Biochemist: The target is holo-[acyl-carrier-protein] synthase from Candidatus Kaiserbacteria, and the binder is an 84-residue minibinder.

Target sequence: MGKIAAPLGIGVDIEEIKRFRGKKLPRDERFLKTIFTPRELTYCFGKSDPGSHLAARFAAKEAAWKALTAAKKLNSHLAPFLRDVEILNETNGVPRMTFFSPKLRMRSASVSLAHSRTYAIAIVCVS

Starting binder: MEEDLTVEELYRDDDMRVYYIKIGDEEFEVVAMYDDDKFSLYAYTPGGEYIEEDPESENLEDISEEEFVEMAEKLQKELEEEEQ

Structure prediction before any mutation:
């Protein structure tokens, strides 16, 4: 028995909330759909401050991309990856990350989100 | 002979530029985005088909509008060739 296996990869990312502050539907939908799924947009714009929720999900997607590329399980570029991952909250409020790509569909990821008034941060651990 | 061309910048910051481009009846989105320490151009259809290219410009800020349009035209051409 040698070493205990570590998780596949860990990533972290921090984003300025101002990038998404003031965005609204339908005006900004074409831009936002380059990053977010329709379900994510519905969720975030149901909140009193959509900008903070959008920033957190963008951070989560970048953190996931870092975690997967560090583990050598992903060699695609960031932009196409953004459309292949979705973060929605379960009924208990816990964020859940889902991958749509067949290559990643069987992976599991834990995600934690936080924000201040100015910044959103996400940490993703893929196993 | 002349196709209508619509070009609209949807978003810009230090790390990302996003354009909407319509050529005739076909719609495209073209994104320039950093992948950590590099950036590339990506053109998309509404259905999710896409291509990527390294930009001719050295800096995100210097990518010309023409370069974004050329990406959409390239994707349009590739899709037409696949249908033949």
């Amino acid at each position: 028995m040698g070493k205990i296996a570590a998780p596949l990869g860990i990533g972290v990312d921090i984003e300025e909330i101002k990038r998404f502050r003031g965005k609204k539907l339908p005006r900004d939908e074409r831009f936002l759909k380059t990053i977010f799924t329709p379900r994510e947009l519905t969720y975030c714009f149901g909140k009193s401050d959509p900008g903070s929720h959008l920033a957190a999900r963008f951070a989560a997607k970048e953190a996931a991309w870092k975690a997967l590329t560090a583990a050598k399980k992903l060699n695609s570029h960031l932009a196409p990856f953004l459309r292949d991952v979705e973060i929605l909250n379960e009924t208990n409020g816990v964020p859940r990350m889902t991958f749509f790509s067949p290559k990643l569909r069987m992976r599991s990821a834990s995600v934690s989100l936080a924000h201040s008034r100015t910044y959103a941060i996400a940490i993703v651990c893929v196993s | 002979m002349e196709e209508d061309l619509t070009v609209e910048e949807l978003y810009r910051d230090d790390d990302m530029r996003v354009y909407y481009i319509k050529i005739g009846d076909e719609e495209f989105e073209v994104v320039a985005m950093y992948d950590d320490d590099k950036f590339s151009l990506y053109a998309y259809t509404p259905g999710g088909e896409y291509i990527e290219e390294d930009p001719e410009s050295e800096n995100l800020e210097d990518i010309s509008e023409e370069e974004f349009v050329e990406m959409a035209e390239k994707l349009q051409k590739e899709l037409e060739e696949e249908e033949q």

Where do they meet?

Structural biologist: The binder's sheet lies across a mostly helical site, which includes the target's basic R19, R30 and R83, hydrophobic F31, I35 and F58, and the stretch from H77 to P80. All structures and effects on binding here come from computation, not experiment.

Biochemist: On the binder, L10 in strand 1 rests against target R30 and F31, and E52 in strand 5 hydrogen-bonds to target H77. Tell me if L10W with E52L compromises binding.

Structural biologist: Yes, predicted binding is severely compromised. No reliable pose emerges. Tryptophan may be too bulky, and leucine cannot make that hydrogen bond, but either edit could be responsible.

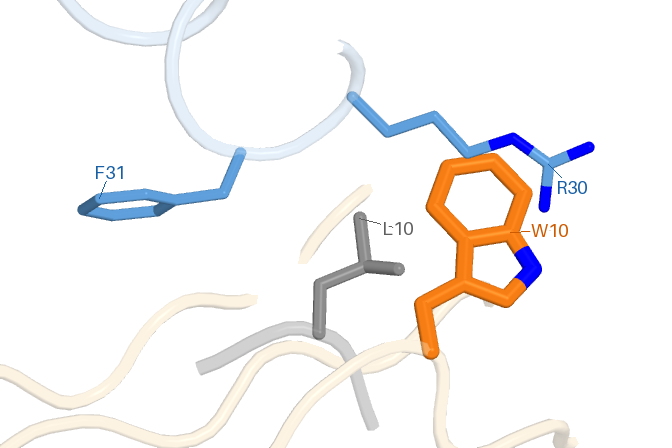
Binder edit L10W beside target R30 and F31, with the old side chain gray, the new one orange and target residues blue. Here and below, any dashes link polar atoms that lie close in one sampled model; the discussion ignores those that don't recur across predictions.

Biochemist: Back on the starting design, Y44 in strand 4 leans on target R83. Could Y44I cost the binder some of its grip?

Structural biologist: No, the modelled grip tightens, and this becomes the current lead. I44 has no consistent partner in this model, while target H77 leaves binder Y42 and meets binder S40. The sheet may settle differently without the large ring, though the contacts don't clearly explain the gain.

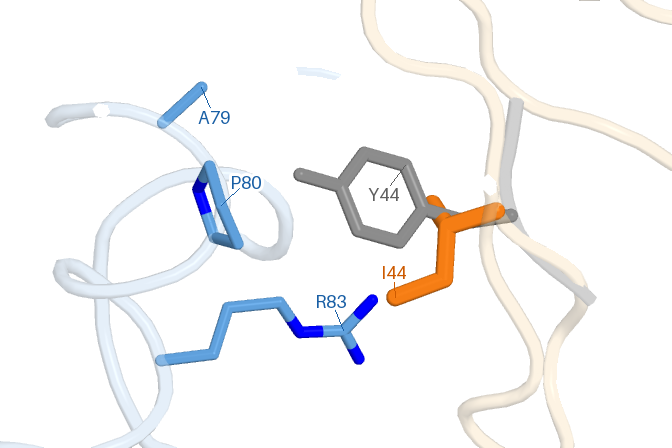
Y44I with target A79, P80 and R83.

Biochemist: Binder Y11 in strand 1 touches target R19, K23 and F31, E29 in strand 3 touches target T34, and E52 meets target H77. Do Y11L, E29K and E52D together weaken or strengthen the association?

Structural biologist: They greatly weaken the predicted association, leaving the binder's placement uncertain. Losing the ring or bringing lysine near the target's arginines could each hurt.

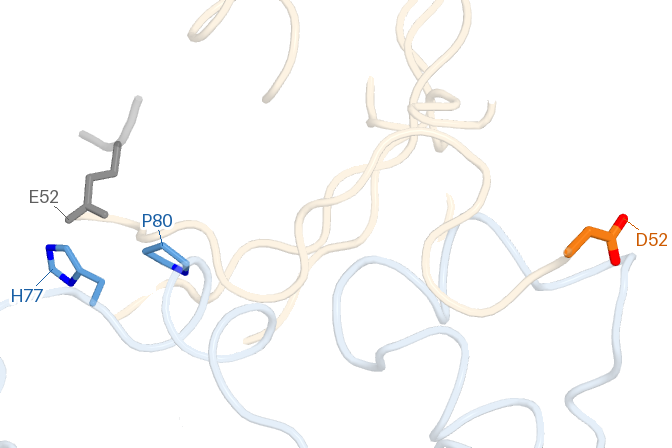
E52D laid onto the earlier pose, near target H77 and P80.

Biochemist: What's the likely effect of Y11A and E29Y, at those same contacts, plus S40T, where the strand 4 serine touches target H77?

Structural biologist: Likely a large loss in binding, with no dependable pose computed. Alanine would leave target F31 less covered and tyrosine removes a negative charge, but I can't separate the edits.

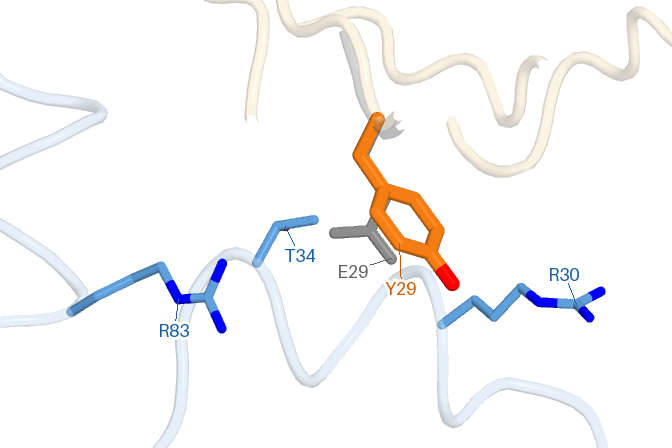
E29Y superimposed on the earlier pose, with target R30, T34 and R83.

Biochemist: Suppose binder E29 stays, and only the ring against target F31 and the serine against target H77 change. Tell me if Y11S with S40Q compromises binding.

Structural biologist: Yes, the prediction is far worse, again without a settled pose. Losing binder Y11 is the common thread, suggesting that its ring matters, although glutamine might also crowd target H77.

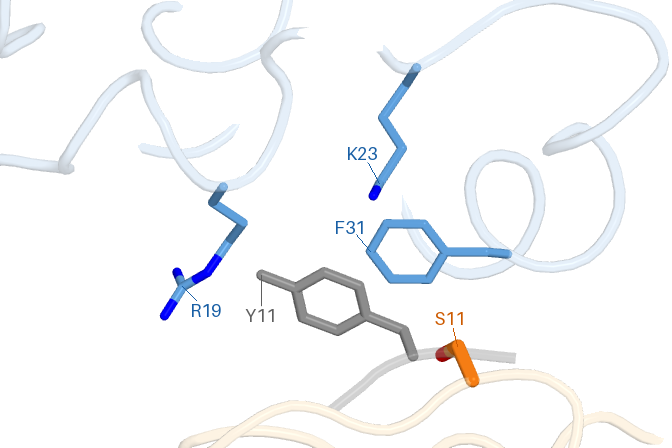
Y11S placed on the earlier pose, beside target R19, K23 and F31.

Biochemist: The binder's loop residue D15 forms a salt bridge with target R19, and Y34 in strand 3 grazes target L78. Could D15K with Y34K loosen the grip?

Structural biologist: No, it is predicted to tighten, and both edits join the current lead. K15 lies along target R19 and F58 and pairs with target E62, while binder D14 takes over the bridge to R19. K34 still only grazes the target, so I suspect the added charge pair matters more, though it isn't isolated.

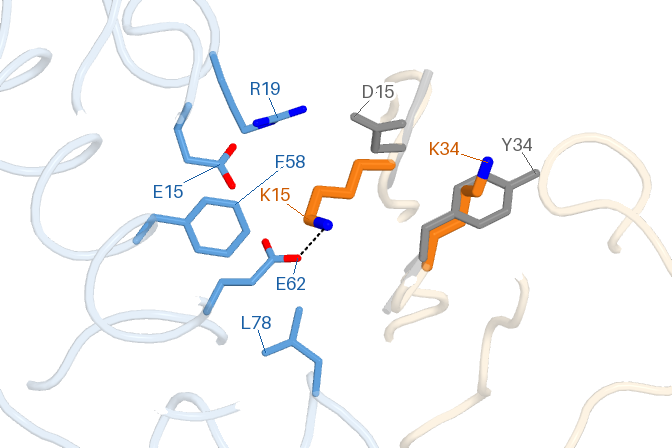
D15K and Y34K with target E15, R19, F58, E62 and L78.

Biochemist: Binder V31, in strand 3, sits against target T34. Does V31I weaken or strengthen the association?

Structural biologist: It weakens it sharply in the model. Isoleucine keeps that contact, and binder K15 gains a salt bridge to target E15, but binder E27 loses its bridge to target R30. Perhaps the fit is so close that one extra methyl group shifts the sheet.

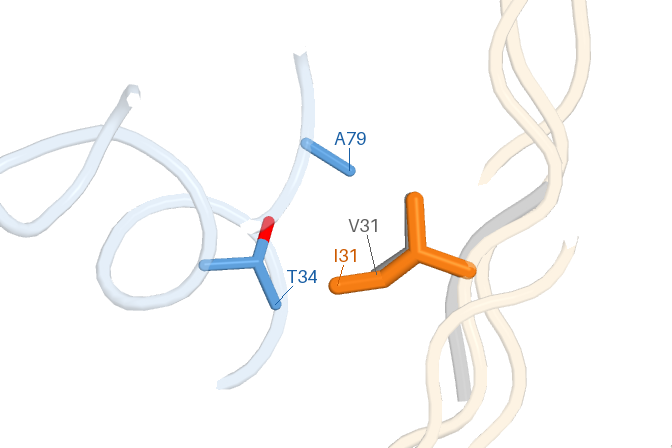
V31I beside target T34 and A79.

Biochemist: D36, in a binder loop, just brushes target W65. What's the likely effect of D36F?

Structural biologist: A loss in predicted binding. The ring settles against target W65 and K66, but binder M16 loses target F58, and binder D54 loses a hydrogen bond to target H77. The new packing may draw the binder away from more useful contacts.

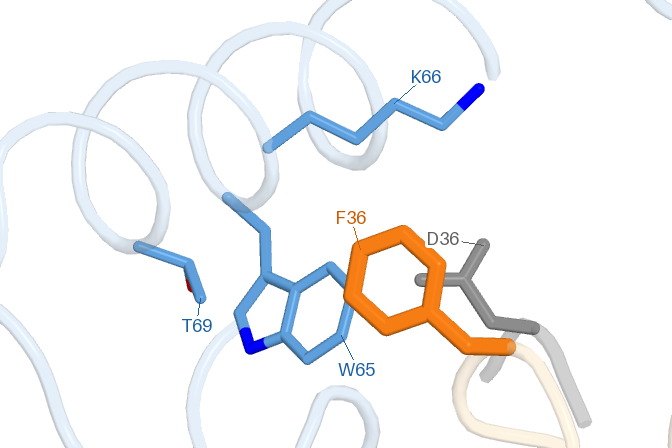
D36F with target W65, K66 and T69.

Biochemist: Binder I21 in strand 2 has no regular target partner, while Y42 in strand 4 covers target A79 and P80. Tell me if I21V with Y42S compromises binding.

Structural biologist: Yes, computed binding falls. S42 keeps only target P80. Some contacts form elsewhere, but binder D14 and K15 both lose target R19, and K15 also loses target F58. That loosened loop may account for the decline.

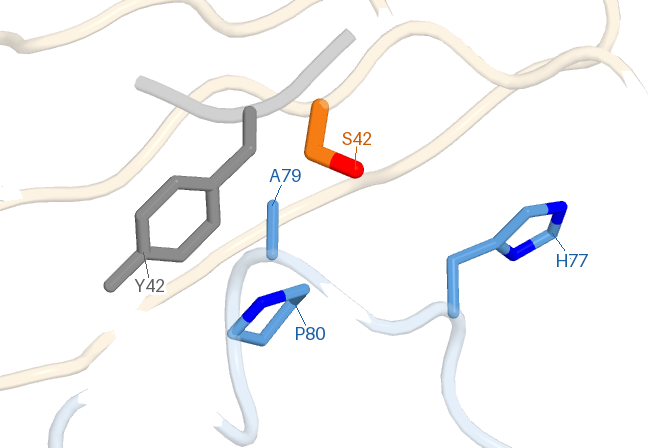
Y42S near target H77, A79 and P80.

Biochemist: In the current lead, K15 touches target R19 and F58 and pairs with E62, while binder E29 bridges to target R30 and K33 and touches T34. Could K15D with E29N cost some grip?

Structural biologist: Yes, the predicted grip loosens drastically, and no pose is trustworthy. Neither replacement can keep those salt bridges, a plausible cause. The starting design docks with aspartate at 15, so that reversal alone may not explain it.

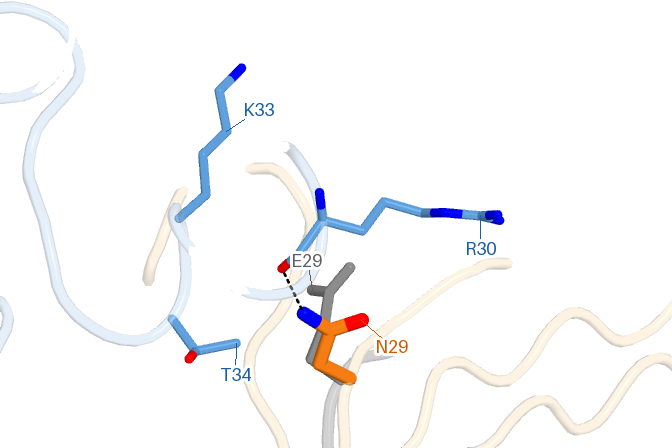
E29N with target R30, K33 and T34.

Biochemist: Binder D35 in strand 3 touches target W65 and hydrogen-bonds to H77 and the L78 backbone. Binder S40 meets target H77, and Y42 covers target A79 and P80. Do D35E, S40A and Y42S weaken or strengthen the association?

Structural biologist: They strengthen it in the prediction, and all three enter the current lead. E35 keeps the old contacts and adds packing against target H77 and L78, probably through its longer reach. A40 stays on target H77, and S42 on P80. Binder E8 replaces E27 as the partner of target R30. Since Y42S also appears in a weaker design, its effect may depend on its neighbours.

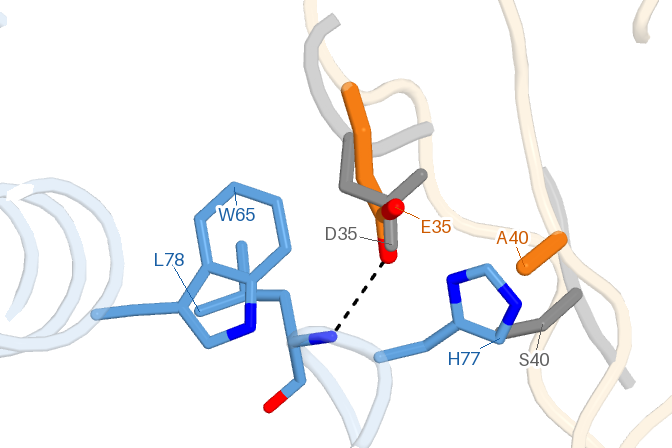
D35E and S40A beside target W65, H77 and L78.

Biochemist: G47, in a binder loop, makes no lasting target contact, and E52 touches target H77 and hydrogen-bonds to its backbone. What's the likely effect of G47E with E52S?

Structural biologist: A predicted gain, so both carry forward. S52 touches target H77 without that hydrogen bond, and E47 finds no stable partner. Binder M33 picks up target A79 and L82, while S42 loses target P80. The benefit may be indirect, through better seating of the methionine.

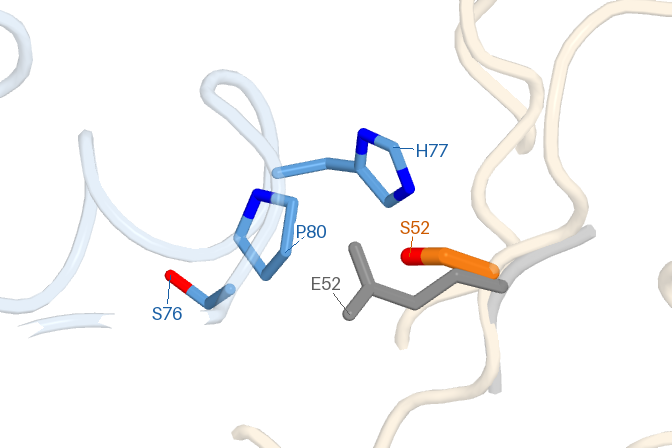
E52S with target S76, H77 and P80.

Biochemist: Binder R12 in strand 1 has no persistent contact, and E29 now touches and hydrogen-bonds to target T34. Tell me if R12V with E29D compromises binding.

Structural biologist: No, predicted binding is about the same, and the current lead stays. V12 remains unengaged, while D29 touches target T34 and pairs with R83. Keeping an acid beside this basic patch may be why the edit is tolerated.

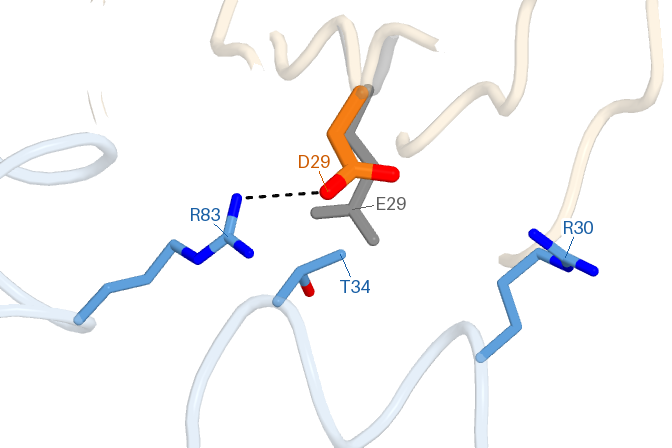
E29D among target R30, T34 and R83.

Biochemist: The binder's M1 has no steady partner, and Y11 lies against target R19, K23 and F31. Could M1N with Y11H cost some grip?

Structural biologist: No, the modelled grip stays much as before, and neither edit is kept. H11 still meets target F31 and hydrogen-bonds to K23. Unlike leucine, alanine or serine, histidine keeps a flat ring, which may be what this position needs.

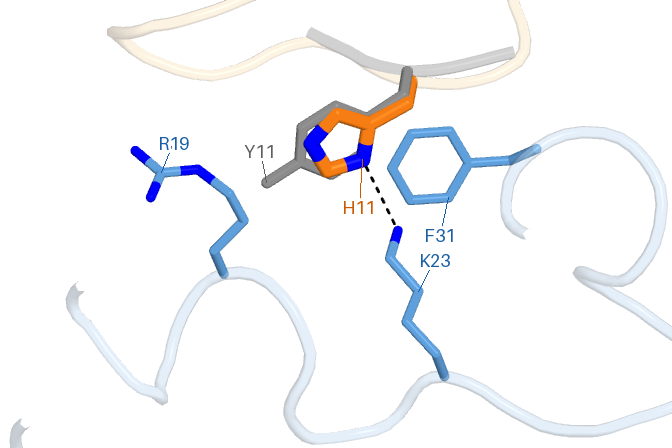
Y11H with target R19, K23 and F31.

Biochemist: Binder K15 contacts target R19, F58 and E62, and S52 touches target H77. Does K15R with S52V weaken or strengthen the association?

Structural biologist: It weakens the computed association. R15 pairs with target E15 and E62, but brings its positive charge close to target R19. V52 keeps target H77, and binder E29 loses its hydrogen bond to target T34. Repulsion may outweigh the extra bridge, though valine could contribute.

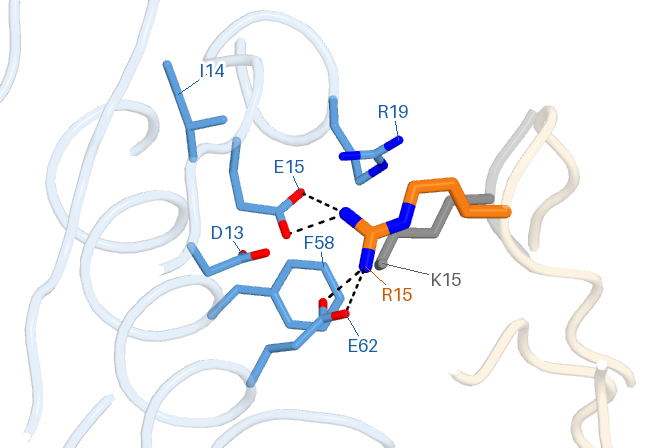
K15R near target E15, R19, F58 and E62.

Biochemist: Binder M16 in strand 2 nestles among target F31, I35 and F58, and E29 hydrogen-bonds to target T34. What's the likely effect of M16Y with E29W?

Structural biologist: A large predicted loss. Y16 has no stable contact, and neighbouring K15 slips off target R19 and F58. W29 touches target R30 and T34 and hydrogen-bonds to the R30 backbone, but lacks the charge. Rigid tyrosine may not fit where flexible methionine does, and losing the acid could add to the damage.

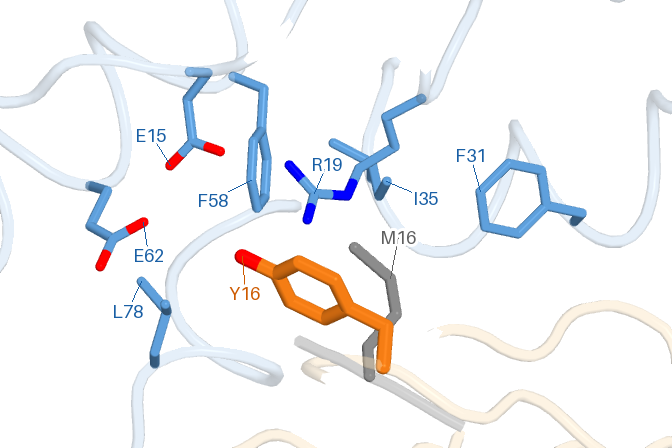
M16Y with target residues including F31, I35 and F58.

Biochemist: Which design is best overall?

Structural biologist: The one carrying D15K, Y34K, D35E, S40A, Y42S, Y44I, G47E and E52S. It is predicted to bind far better than the start, with a confidently modelled interface.

Final sequence: MEEDLTVEELYRDDKMRVYYIKIGDEEFEVVAMKEDDKFALSAITPEGEYISEDPESENLEDISEEEFVEMAEKLQKELEEEEQ

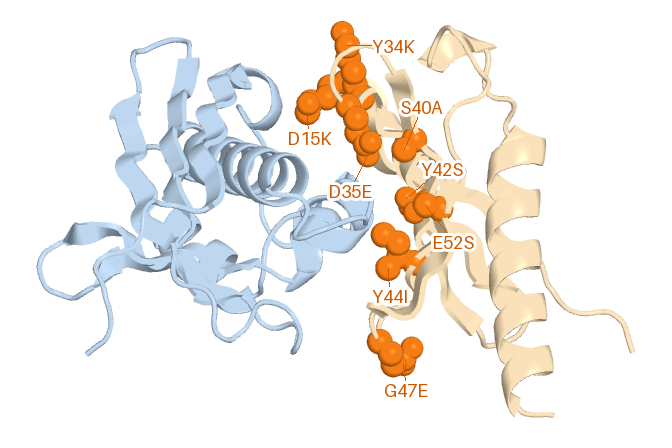
The final complex, with the target pale blue, the binder pale orange and side chains that differ from the start as orange spheres.

Biochemist: So what does this target want from a binder?

Structural biologist: The predictions favor a sheet with closely fitted hydrophobic side chains. Binder L10, M16, V18 and a ring at 11 surround target F31, M33 meets target L78, A79 and L82, and I44 ends up against target A79, P80 and R83. Around these, they favor binder acids at 8, 13 and 14 for target R30 and R19, an acid at 29 beside target T34, and lysine at 15 reaching target E62. Near target H77, they favor glutamate at 35 with small residues at 40, 42 and 52.

They argue against extra bulk at binder positions 31 and 36. Less certainly, because those edits come in combinations, they also disfavor large aromatics at 10 and 16, arginine at 15, and losing the ring at 11 or the acid at 29.